Designing a minibinder against TonB

Our target is the protein TonB from Flavobacterium.

Here is the target sequence: MIKKMLFVLALILKANISWSQEITVTKEEVIKEEIVPFPVLEDVPVFPGCEEEARNKKLTCFQEKLSEHISKNFNYPKEARKKKIQGRVSVIFVINAEGKIEIISTKVPEGCELLETEAIRIISLLPKMEPGKFRGETVSTKYLQPIIFNLK

And here is the starting minibinder: DFKKRIIKALIKEVKKQLDDDIEDKLTLFSQMLLQYVNKNELDLSPDEKMEILDRFKEAIEAE

All the structures and binding effects I describe are computed estimates, and it would take experiments to confirm them.

We begin with threonine in place of Gln31, in the binder's second helix. This variant is expected to bind about as avidly as the starting design, which stays as our incumbent, the best design so far. The starting design has no reliable placement on the target, so we have no old contacts to compare. Thr31 rests against target Tyr143 and hydrogen-bonds to the backbone of target Leu144, both in a strand, but these contacts bring no clear advantage.

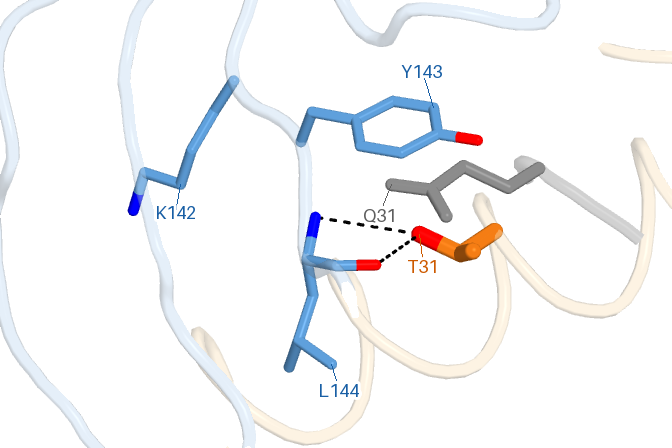
Threonine in place of binder Gln31, near target Tyr143 and Leu144, with the old side chain gray, the new one orange and target residues blue. Only one of the repeated predictions is pictured each time, with dashes for its possible hydrogen bonds; only those that persist from model to model count as bonds in the text.

Next comes isoleucine in place of Thr27, in the same helix. The predicted verdict is an improved binder, and it becomes the incumbent. Ile27 lies against target Lys142, Tyr143 and Leu144. Isoleucine branches like threonine but is larger and has no hydroxyl, so it probably makes a better cover for the nonpolar parts of that strand.

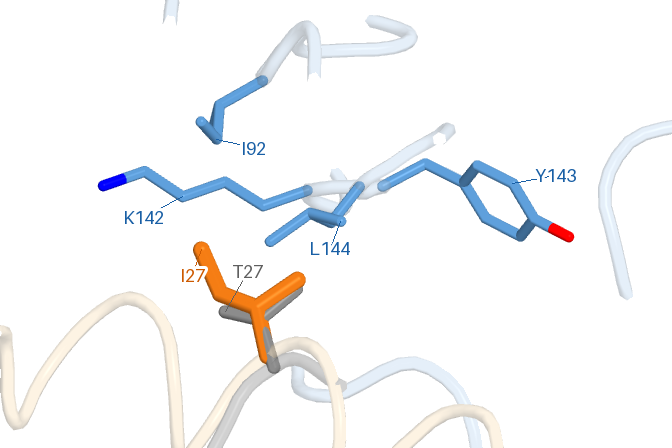
Isoleucine in place of binder Thr27, near target Ile92, Lys142, Tyr143 and Leu144.

Keeping Ile27, we try methionine in place of Gln31. Against the incumbent, the prediction comes out far better, and we carry it forward. Glutamine touched target Tyr143 and Leu144 and hydrogen-bonded to the latter's backbone. Methionine keeps the packing without the bond, which suggests that a flexible, nonpolar side chain fits well in this setting. The binder also shifts: in its third helix, Pro46 reaches target Glu42 and Met50 reaches target Phe134, while Leu53 leaves target Pro39. Some of the gain may therefore arise away from the change.

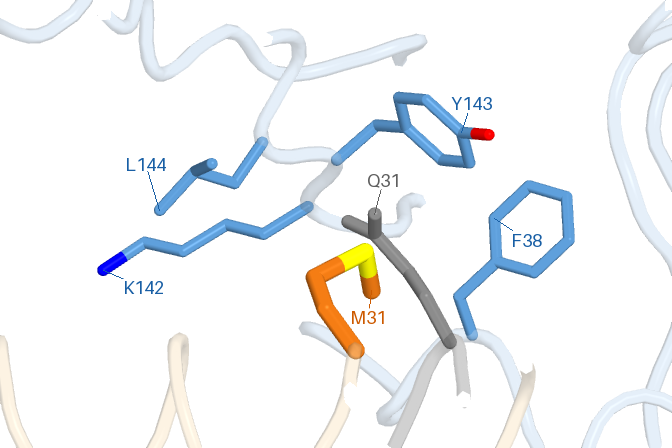
Methionine in place of binder Gln31, near target Phe38, Tyr143 and Leu144.

The next step combines asparagine in place of Met31 with alanine in place of Pro46. The modelled interaction is far weaker than the incumbent's. Met31 lay against target Tyr143 and Leu144, and Pro46 against target Glu42, but now the binder cannot be placed with confidence. This step alone cannot tell us which change is responsible.

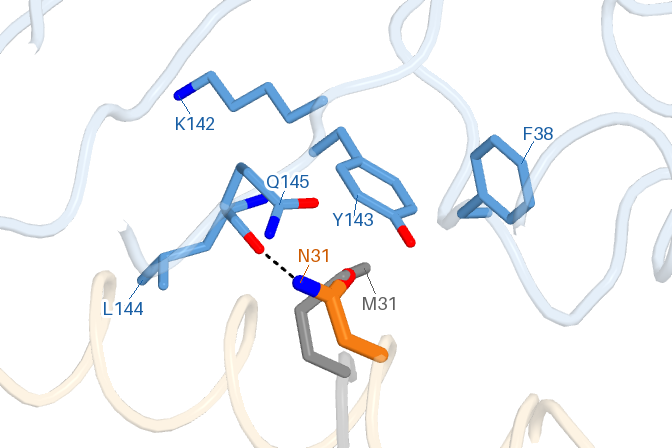
Asparagine in place of binder Met31, near target Tyr143, Leu144 and Gln145.

Now consider lysine in place of Met31. Our model estimates that this greatly diminishes binding, and it finds no dependable arrangement for the complex. Lysine is long and flexible like methionine, but its charged tip may be costly to bury where methionine met target Tyr143 and Leu144.

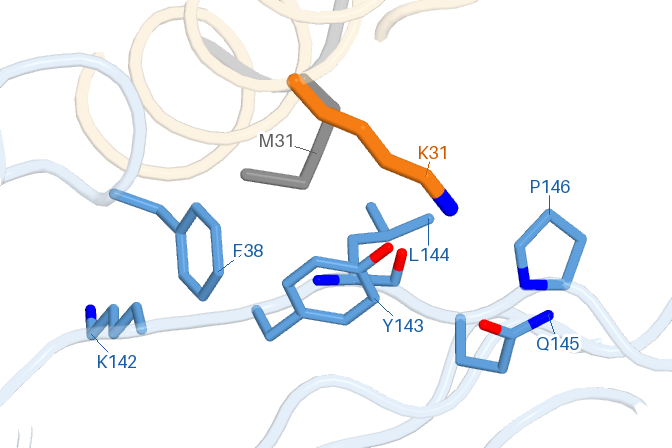
Lysine in place of binder Met31, overlaid on the earlier design's pose near target Tyr143 and Leu144.

What about asparagine in place of Met31 on its own? The computed complex appears far less stable than the incumbent, again with no trustworthy geometry. So this change is enough to cause a large loss even with binder Pro46 intact. In this version of the helix, the short, polar side chain apparently cannot replace methionine's packing against the target strand.

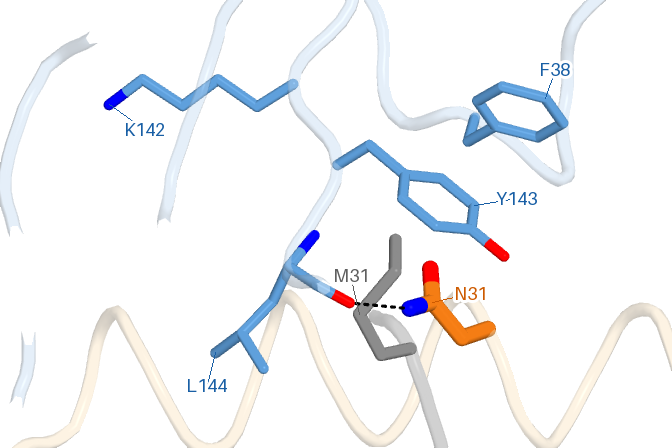
Asparagine in place of binder Met31, near target Phe38, Tyr143 and Leu144.

Moving one turn along the helix, we put lysine in place of Leu34. The binder is expected to bind far less avidly than the incumbent. Leucine sat against a hydrophobic patch of target Phe38, Pro39 and Leu59, whereas the lysine variant has no settled position. A likely reason is that those residues offer no counter-charge to make up for the water lysine would lose.

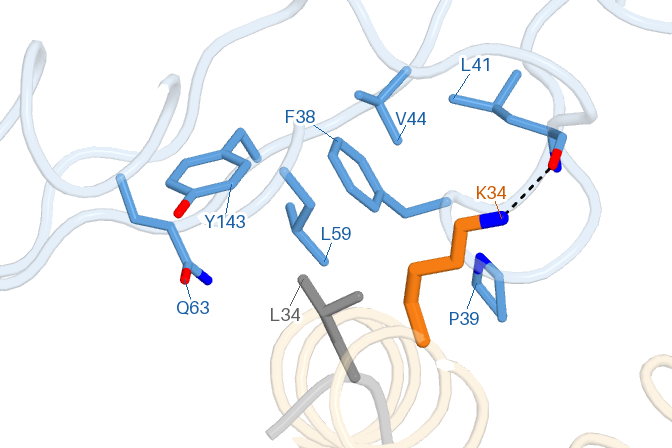
Lysine in place of binder Leu34, near target Phe38, Pro39 and Leu59.

Then we have serine in place of Leu28 together with arginine in place of Met31. The predicted verdict is a severely impaired binder. Both old side chains touched target Leu144, with methionine also on Tyr143, and no convincing interface replaces theirs. Losing nonpolar cover over the strand is a plausible cause, though we cannot divide the blame.

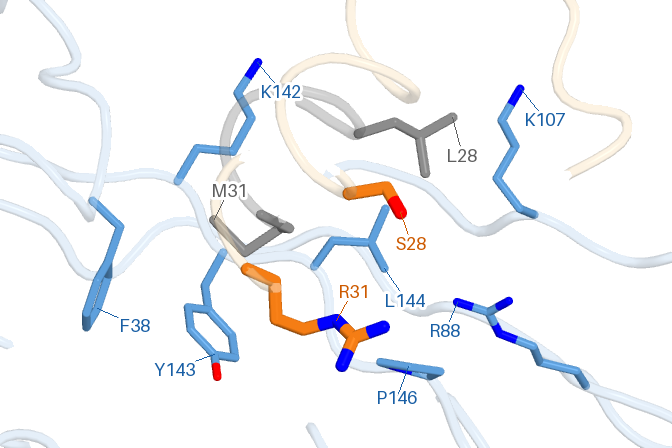
Serine in place of binder Leu28 and arginine in place of Met31, near target Tyr143, Leu144 and Pro146.

Our next pair is glycine in place of Ser30 and asparagine in place of Met31. Compared with the incumbent, the prediction is far worse. Serine had touched target Pro39, and methionine the strand, but the variant's contacts are too uncertain to read. Since asparagine alone already gives a large loss, we learn little about the glycine.

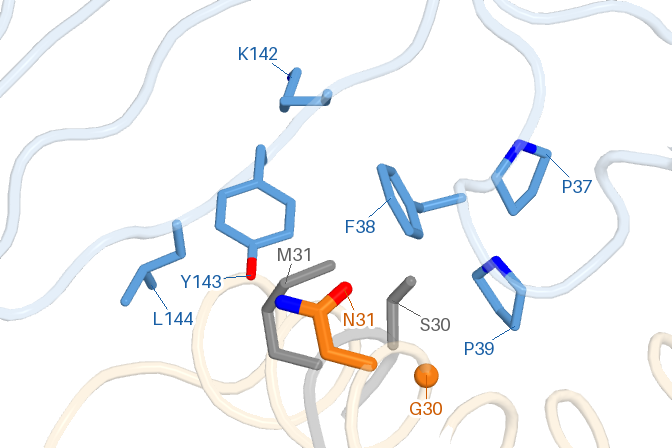
Glycine in place of binder Ser30 and asparagine in place of Met31, near target Pro39, Tyr143 and Leu144.

We turn to the third helix, with leucine in place of Met50 and tyrosine in place of Leu53. The modelled interaction is much weaker than the incumbent's, with no clear binding mode. Met50 had rested on target Val40 and Phe134, and Leu53 on target Pro37. Both replacements can make hydrophobic contacts, so I suspect shape, whether leucine's branching, tyrosine's bulk or both.

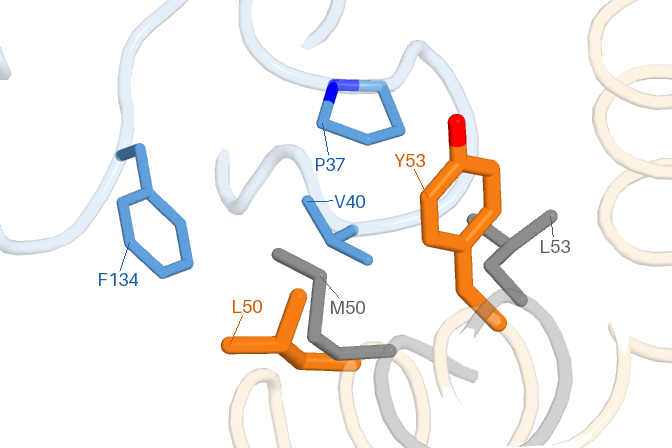
Leucine in place of binder Met50 and tyrosine in place of Leu53, near target Pro37, Val40 and Phe134.

In that same helix, we try leucine in place of Lys49. Our model estimates a large drop in binding and can no longer position the binder reliably. Lysine packed against target Pro39 and Val40 while hydrogen-bonding to the backbone of Pro39. Leucine is shorter and its side chain cannot donate that bond, which may explain the loss.

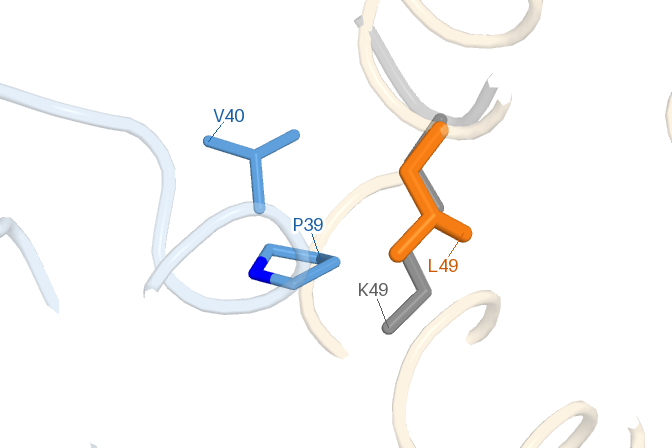
Leucine in place of binder Lys49, near target Pro39 and Val40.

The next step pairs asparagine in place of Met31 with alanine in place of Leu34. The computed complex appears more stable than the incumbent, and both changes are carried forward. Asn31 keeps contact with target Tyr143 and trades packing on Leu144 for a hydrogen bond to its backbone. Ala34 still touches target Phe38 and Pro39 but no longer reaches Leu59.

The binder shifts as well. Its Gln17 meets target Arg88, its Leu53 returns to target Pro39, and its Pro46 moves from target Glu42 to Phe134. Binder Met50 leaves Phe134, and binder Asp47 loses a salt bridge with target Arg135. Recall that asparagine did badly alongside Leu34, so the alanine is what makes it workable. Perhaps the smaller neighbour lets the helix settle where a short amide can reach the target backbone.

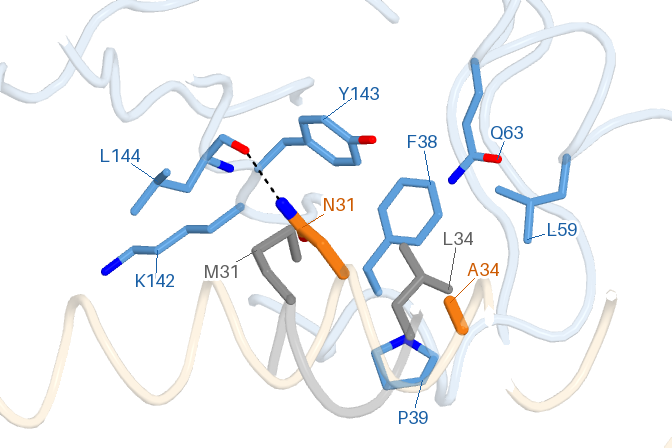
Asparagine in place of binder Met31 and alanine in place of Leu34, near target Phe38, Pro39, Tyr143 and Leu144.

From there we try glutamine in place of Lys25 and glycine in place of Ser30, both in the second helix. The prediction is far better than for the incumbent, and this design takes over. Position 25 makes no lasting contact before or after, and glycine only grazes target Pro39, where serine had packed. Elsewhere, binder Leu18 gains contact with target Lys107, and binder Lys49 loses its packing on Pro39. These contacts don't explain so large a gain, and neither change can claim it alone.

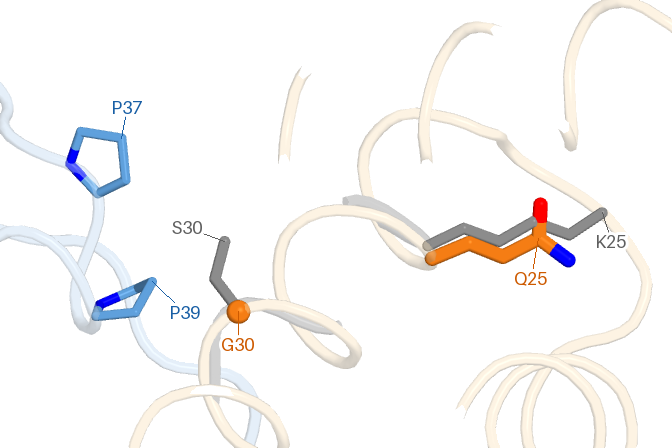
Glutamine in place of binder Lys25 and glycine in place of Ser30, shown with target Pro37 and Pro39.

In the first helix, we put glycine in place of Lys15 and tyrosine in place of Gln17. The modelled interaction is weaker than the incumbent's. Position 15 has no persistent contact either way. Tyrosine keeps glutamine's contact with target Arg88 and adds Pro146, but binder Leu18 loses target Lys107. That loss, or glycine loosening the helix, may outweigh the added packing.

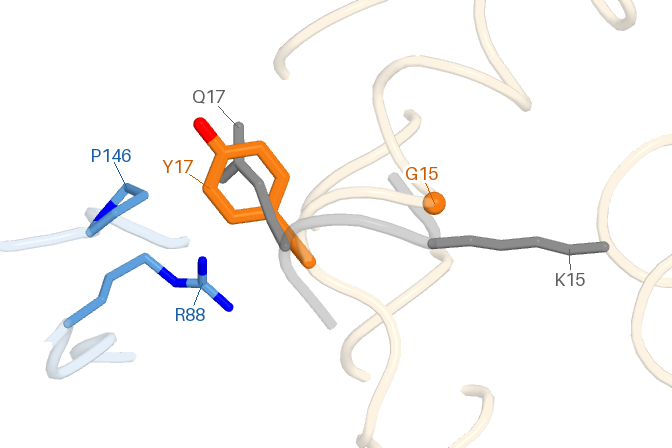
Glycine in place of binder Lys15 and tyrosine in place of Gln17, shown with target Arg88 and Pro146.

Now take tryptophan in place of both Ile27 and Gly30. The computed complex appears far less stable than the incumbent and has no well-defined arrangement. Isoleucine fitted against target Lys142, Tyr143 and Leu144, while glycine just brushed target Pro39. Large rings a turn apart may well hold the helix off the target, though either could be responsible.

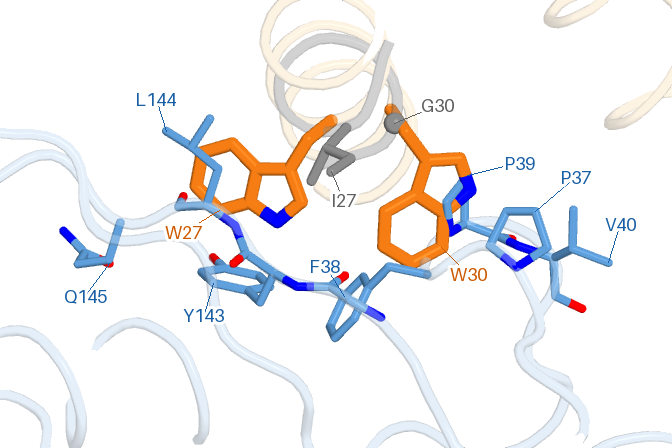
Tryptophan in place of binder Ile27 and Gly30, overlaid on the earlier design's pose near target Pro39, Lys142, Tyr143 and Leu144.

Next is arginine in place of Asn31, with methionine in place of Leu53. This variant is expected to bind less avidly than the incumbent. Arginine touches and hydrogen-bonds to target Tyr143, but asparagine's bond to the Leu144 backbone is gone. Methionine keeps leucine's contact with target Pro39 and loses Pro37. Either loss could contribute.

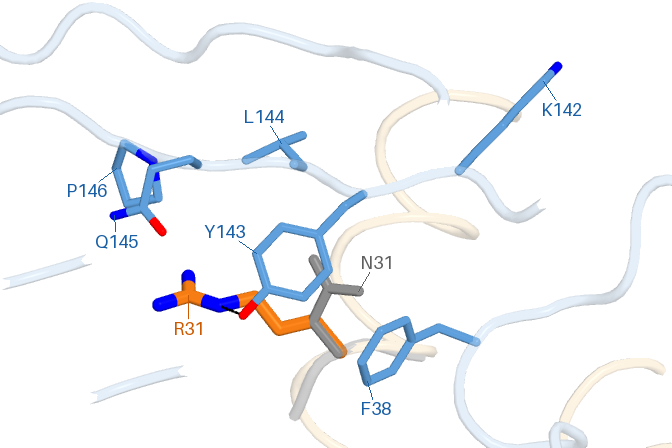
Arginine in place of binder Asn31, near target Tyr143 and Leu144.

We then try alanine in place of Leu18, in a binder loop, with aspartate in place of Gly30. The predicted verdict is a greatly impaired binder. Alanine gives up leucine's contact with target Lys107, and aspartate presses against target Pro39, which glycine hardly reached. Binder Asp24 moves from target Ile92 to Leu144 as binder Ile27 picks up Ile92. Binder Asn38 also loses its hydrogen bond to target Thr60, and binder Met50 leaves target Pro37. The cause could be the lost loop packing, a charge set against a nonpolar ring, or both.

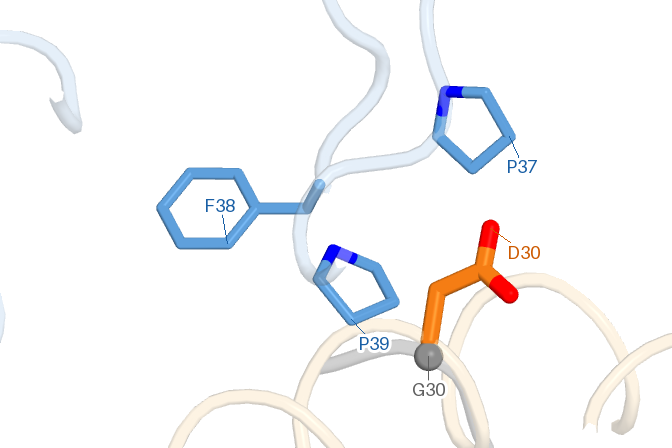
Aspartate in place of binder Gly30, near target Pro37, Phe38 and Pro39.

The best design overall therefore carries Gln25, Ile27, Gly30, Asn31 and Ala34. It has a confidently modelled interface and is predicted to bind far better than the starting design.

Here is its sequence: DFKKRIIKALIKEVKKQLDDDIEDQLILFGNMLAQYVNKNELDLSPDEKMEILDRFKEAIEAE

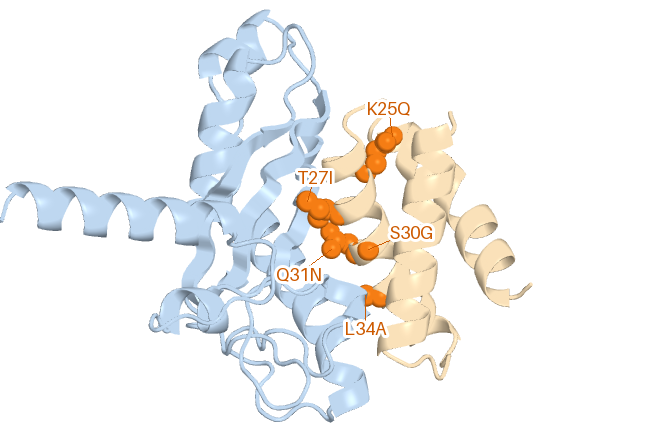
The whole final complex, with the target pale blue, the binder pale orange and the side chains that differ from the start as orange spheres.

So what does this target want? Along the target strand from Lys142 to Leu144, the predictions favor nonpolar cover from the binder's second helix, supplied by Ile27 and Leu28. They favor choosing binder positions 31 and 34 together: methionine suits 31 when 34 is leucine, but a backbone-bonding asparagine paired with alanine does better. Beside target Pro39, the favored design keeps positions 30 and 34 small and uncharged, although glycine's benefit appears only in company with Gln25.

Around target Pro37, Pro39 and Val40, the predictions favor keeping binder Lys49, with its backbone hydrogen bond, and the hydrophobic pair Met50 and Leu53. The best model also surrounds target Lys107 with binder Leu18 and salt bridges from Asp20, Asp21 and Asp24, though those acids are never varied. What the predictions suggest avoiding is a positive charge at binder position 31 or 34, leucine at 49 and, on the less certain evidence of paired changes, bulky rings at 27 and 30 or an acid at 30.